# Mutations at the interface between a minibinder and SecB

Target, the protein-export chaperone SecB from Enterococcus: MDTAPIYFQGYKINSIKYETSDTDVELTEDYKPEIEFGIDEKFEKGTVKITSVMNTANRQITITVSGVFKINKNYTDDKKEILNFLGLNGSAILLPYVRAIVSMLTTLDSNQAIVLPTINVMDLLNQE

Starting minibinder, 82 residues: EKKYTIDSVSFREDKDGNDVLRVRATDEDGNKKVEDVDLDDIDFDDDDDDWDEQYVPIESKNAKVIAFKSGKGAFGVRIIFN

The site comprises a SecB strand (E34 to I39), its flanking loops, a helix bearing K79, K80, L83 and N84, and the C-terminal stretch from V121 to E128. Binder strand 6 pairs with the SecB strand through backbone hydrogen bonds, while binder strands 1 and 2 meet the helix and the C-terminal stretch. All structures and binding changes described here are computational predictions, not experimental observations. Each variant is compared with its parent, the best design up to that point.

## The C-terminal contact and the paired strand

R12M/R24K leaves the modelled interface about as good as the parent's. Both binder arginines form salt bridges with SecB E128. Methionine only grazes SecB K80 and Q127, and lysine finds no lasting partner, so these bridges appear dispensable.

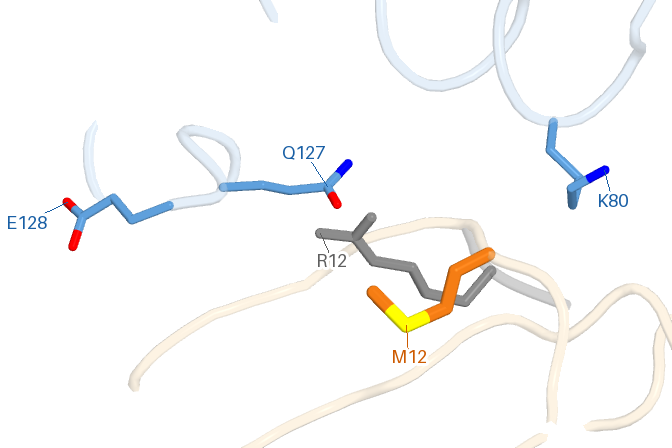
R12M near SecB K80, Q127 and E128, with the old side chain gray, the new one orange and target residues blue. Each close-up shows one of several predicted models, with close polar atoms joined by dashes; a bond that most other predictions lack is treated as absent in the text.

With I79N/F81S, the modelled interface deteriorates sharply, and the binder can no longer be placed reliably. In the parent, both strand 6 residues hydrogen-bond to the SecB backbone, and F81 lies against SecB P33, N120, V121 and L124. Two polar side chains probably suit this largely nonpolar patch poorly, though their effects are not separated.

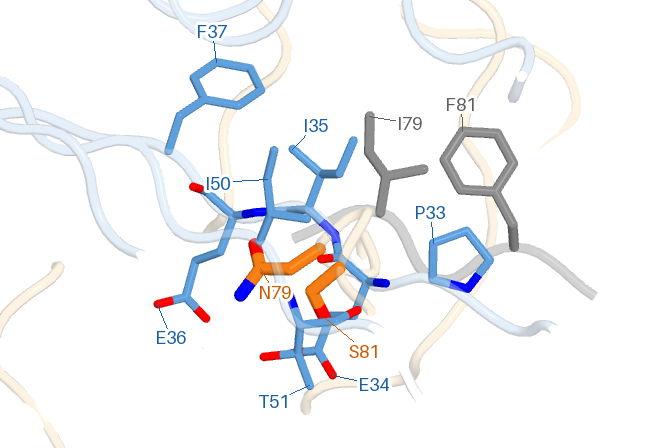
I79N/F81S laid onto the parent's pose, beside SecB P33 to F37, I50 and T51.

A74G makes no appreciable difference to the modelled interface. The binder's alanine rests on SecB D40, whereas glycine merely brushes I39, D40 and E41. The methyl group at this end of strand 6 seems to contribute little.

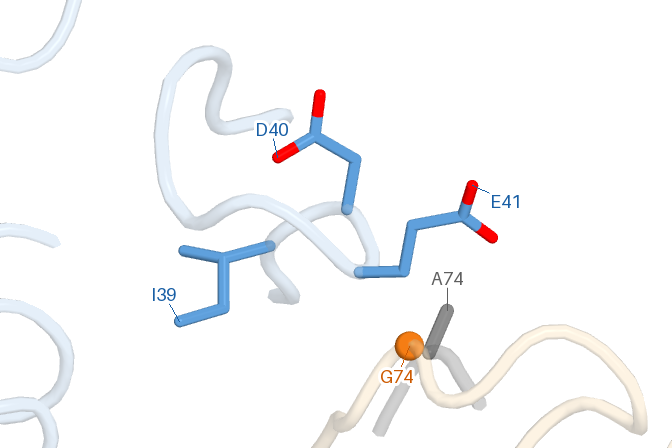
A74G beside SecB I39, D40 and E41.

The modelled interface also holds steady with R78K. Arginine, on strand 6, forms salt bridges with SecB E34 and E36. Lysine loses the bridges but still lies against both glutamates, keeping a positive charge nearby.

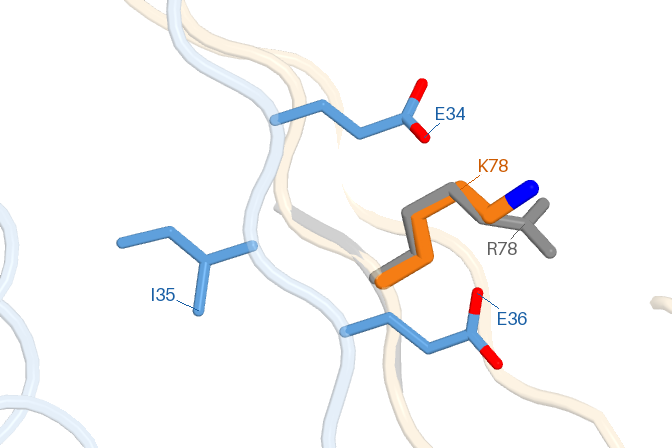
R78K beside SecB E34, I35 and E36.

R78L causes the modelled interface to deteriorate severely, with no dependable binding pose. Leucine puts a branched, uncharged side chain where arginine meets two SecB carboxylates. Given the lysine result, this position probably needs a positive charge more than any particular salt bridge.

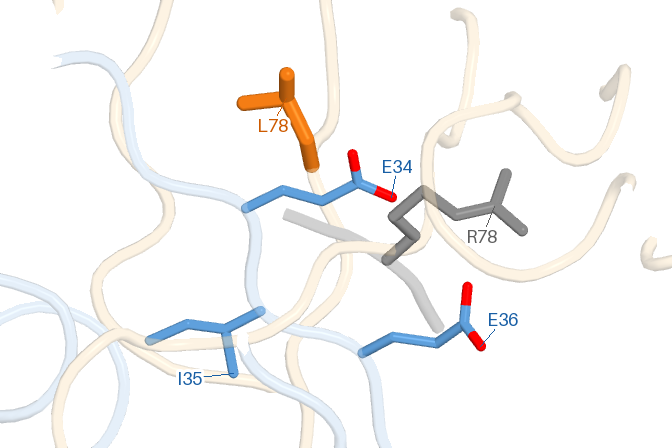
R78L laid onto the parent's pose, with SecB E34, I35 and E36.

## Strand 1 and the length of strand 6

R12K has little effect on the modelled interface. Lysine gives up the bridge to SecB E128 and only skims K80, again suggesting that binder position 12 is peripheral.

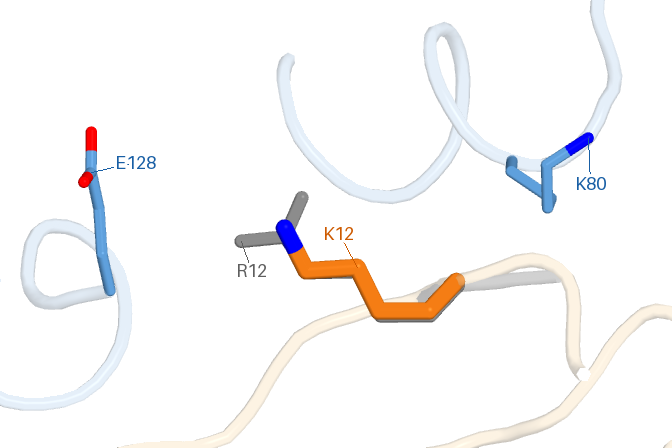
R12K with SecB K80 and E128.

For F11M/R12L, the modelled interface is essentially unchanged. Methionine keeps the phenylalanine's contacts with SecB F37, K80, L83 and N84, including the hydrogen bond from the binder backbone to N84. A flexible nonpolar chain can apparently stand in for the ring. L12 touches SecB E128 without a salt bridge, and binder D40 gains one with SecB K79.

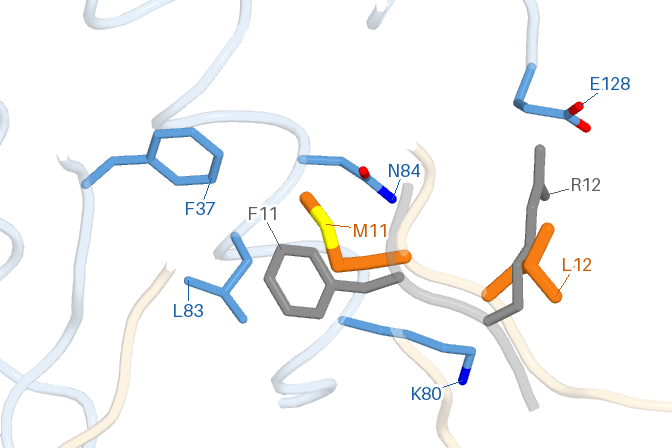
F11M/R12L with SecB F37, K80, L83, N84 and E128.

With S10N/V77A, the modelled interface improves, and this variant becomes the parent. On strand 1, serine hardly reaches SecB N84 and E128, but the longer asparagine hydrogen-bonds to the backbone of L125. On strand 6, alanine retains valine's backbone pairing and contact with SecB F37. Binder R12 loses its hold on SecB E128, and binder F11 no longer rests against N84. The new hydrogen bond is a plausible source of the gain, but neither mutation is tested alone.

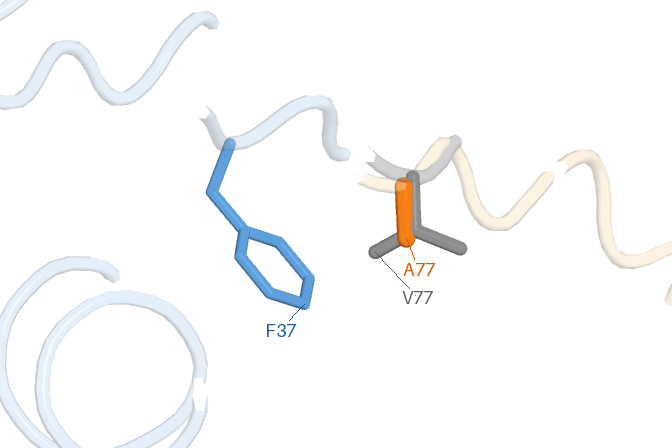
V77A against SecB F37.

F81A neither improves nor weakens the modelled interface noticeably. In this parent the ring touches SecB P33, I35, V121 and L124. Alanine reaches only K32 and P33 but keeps the backbone bond to P33, while binder I79 gains contact with V121, perhaps compensating. That the ring can go points to I79N in the earlier collapse, although serine at 81 may behave differently from alanine.

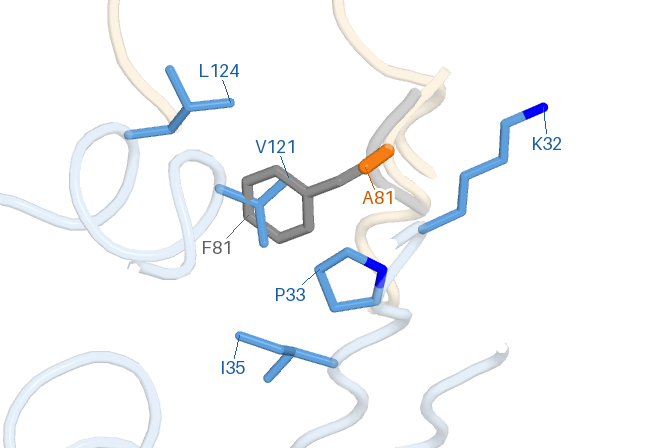
F81A with SecB K32, P33, I35, V121 and L124.

A74E yields a modelled interface on a par with the parent's. Glutamate adds SecB I39 to the existing D40 contact, and binder D19 gains a salt bridge with SecB K79. Even an acid beside D40 is tolerated, consistent with a permissive position.

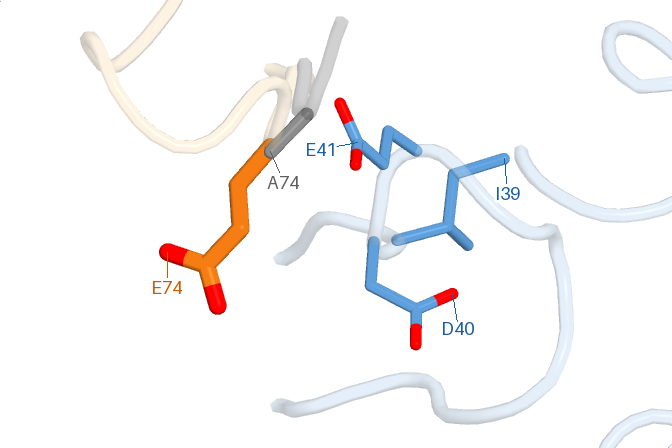
A74E beside SecB I39, D40 and E41.

## The periphery and the ends of strand 6

The modelled interface is indifferent to Q54A. Neither side chain at this strand 4 position makes sustained contact with SecB, and a new contact between binder S8 and SecB Q127 brings no evident benefit.

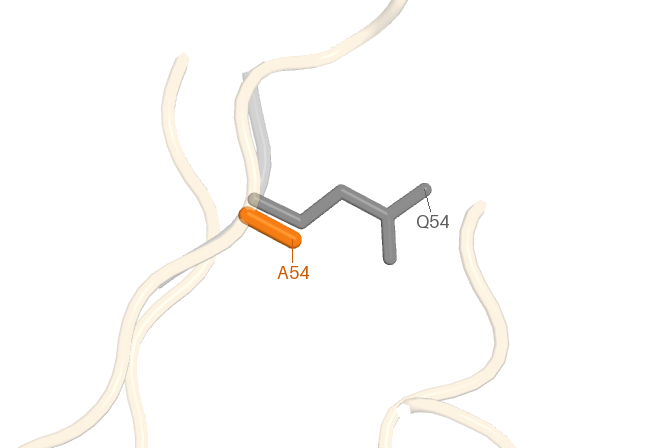
Q54A, with no SecB residue close enough to draw.

The modelled interface improves with F75L/F81A, which is carried forward. Leucine preserves the backbone bond to SecB I39 and the contact with L83, but loses the ring's packing against I39 and K79. A81 behaves as before, with binder I79 again reaching SecB V121. Since F81A alone is neutral on the same parent, the gain probably depends on F75L, by itself or in combination. The contacts do not reveal why the smaller side chain helps.

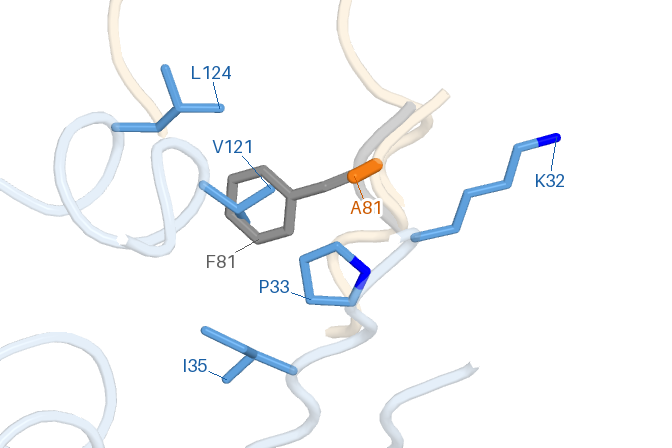
F81A, from the F75L/F81A variant, with SecB K32, P33, I35, V121 and L124.

D50E leaves the modelled interface much as it is. The mutation lengthens an acidic side chain in a binder loop, and neither form engages SecB consistently.

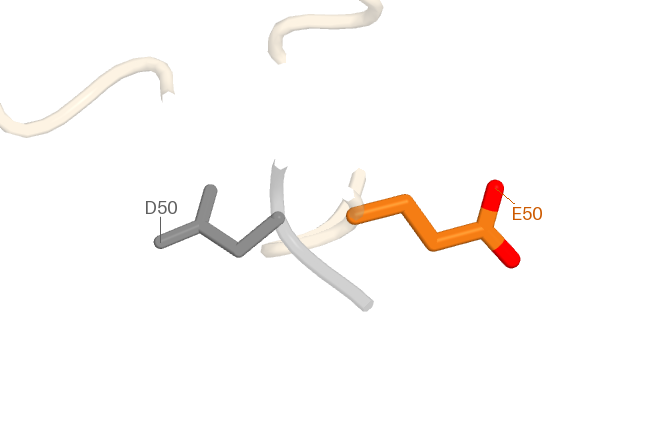
D50E, with no SecB residue within drawing range.

On the current parent, Q54A again produces no clear change in the modelled interface. The position still has no stable partner on SecB.

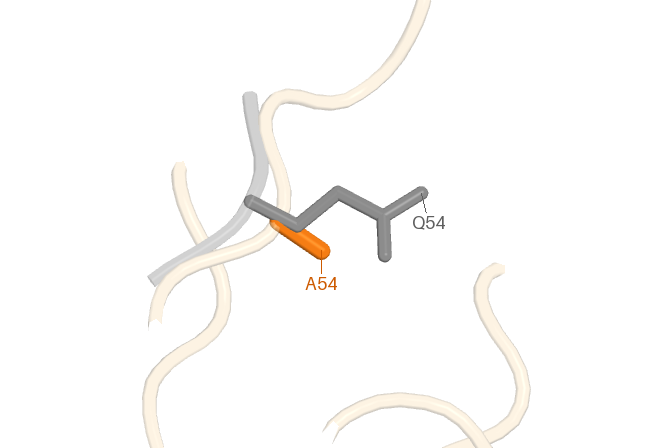
Q54A on the newer parent, with no SecB residue near enough to show.

## Strand 5 and the contacts with the SecB helices

F68L improves the modelled interface and joins the parent. Leucine, like phenylalanine, sits against SecB E36 from strand 5. Binder W51 now hydrogen-bonds to E36 and binder E13 touches SecB K80, while binder K72 and L75 lose contact with SecB E41 and L83, respectively. Removing the ring may give W51 room to approach the glutamate.

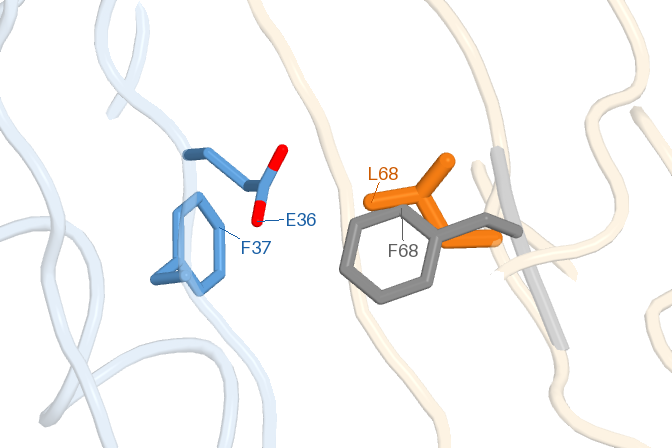
F68L beside SecB E36 and F37.

The modelled interface deteriorates greatly with F11L/D19F, and no trustworthy pose emerges. In the parent, F11 nestles among SecB F37, K80 and L83, and D19, on strand 2, forms a salt bridge with K80. Phenylalanine at 19 cannot make that bridge, and branched leucine may fit position 11 less well than phenylalanine or methionine. Either or both could be responsible.

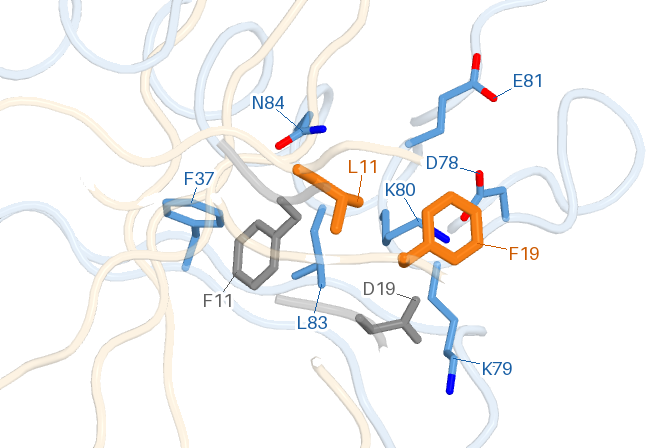
F11L/D19F laid onto the parent's pose, with SecB F37, D78 to E81, L83 and N84.

With K72P/I79F, the modelled interface deteriorates steeply and the binder's placement becomes uncertain. The parent's K72 lies in a loop and scarcely meets SecB E41, whereas I79 pairs with I35 and sits against V121 and L125. A ring may crowd that space, or proline may distort the loop leading into strand 6; this variant cannot distinguish the two.

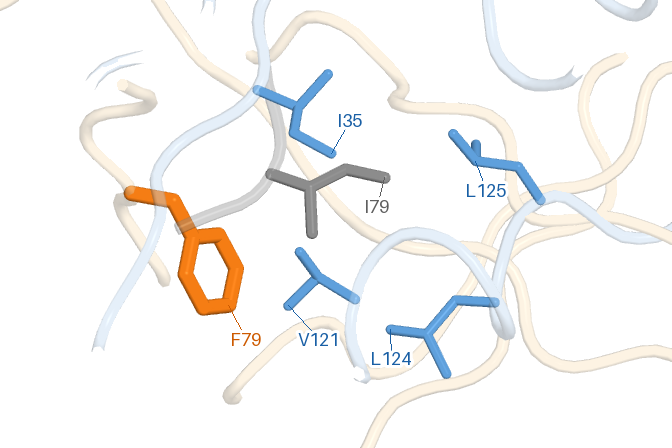
I79F laid onto the parent's pose, with SecB I35, V121, L124 and L125.

## What SecB asks of a binder

The best design carries S10N/F68L/F75L/V77A/F81A. Its modelled interface is confidently predicted and greatly improved over the start.

Final sequence: EKKYTIDSVNFREDKDGNDVLRVRATDEDGNKKVEDVDLDDIDFDDDDDDWDEQYVPIESKNAKVIALKSGKGALGARIIAN

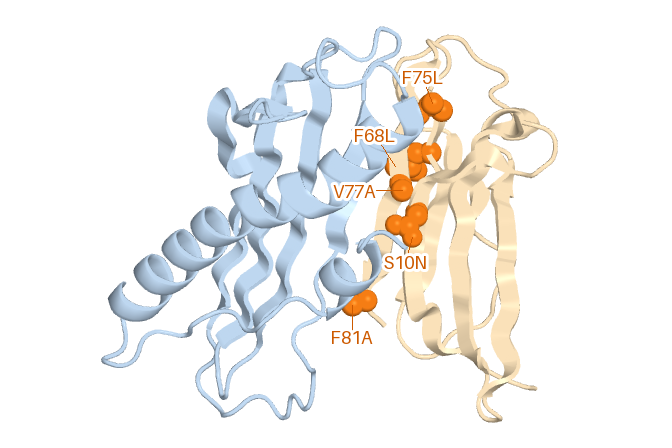
The final complex, with SecB pale blue, the binder pale orange and the side chains that differ from the start as orange spheres.

The predictions favor an intact strand pairing, with binder positions 75, 77, 79 and 81 bonded to the backbone of SecB I39, F37, I35 and P33. Modest nonpolar side chains suit this face: leucine at 68 and 75, alanine at 77 and 81, and isoleucine at 79. Position 78 appears to need arginine or lysine beside SecB E34 and E36.

Across the site, the predictions favor phenylalanine or methionine at binder position 11, against SecB F37 and the helix. The best design also has N10 bonded to the backbone of SecB L125 and N126, and D19 paired with SecB K80. Binder positions 12, 24, 50, 54 and 74 tolerate the changes tried, without predicted gain.

The clearest mutation to avoid is R78L. The pairs I79N/F81S, F11L/D19F and K72P/I79F are also strongly disfavored, so the cautious course is to keep I79 and D19 and to leave proline out of the loop before strand 6, although none of these effects is isolated.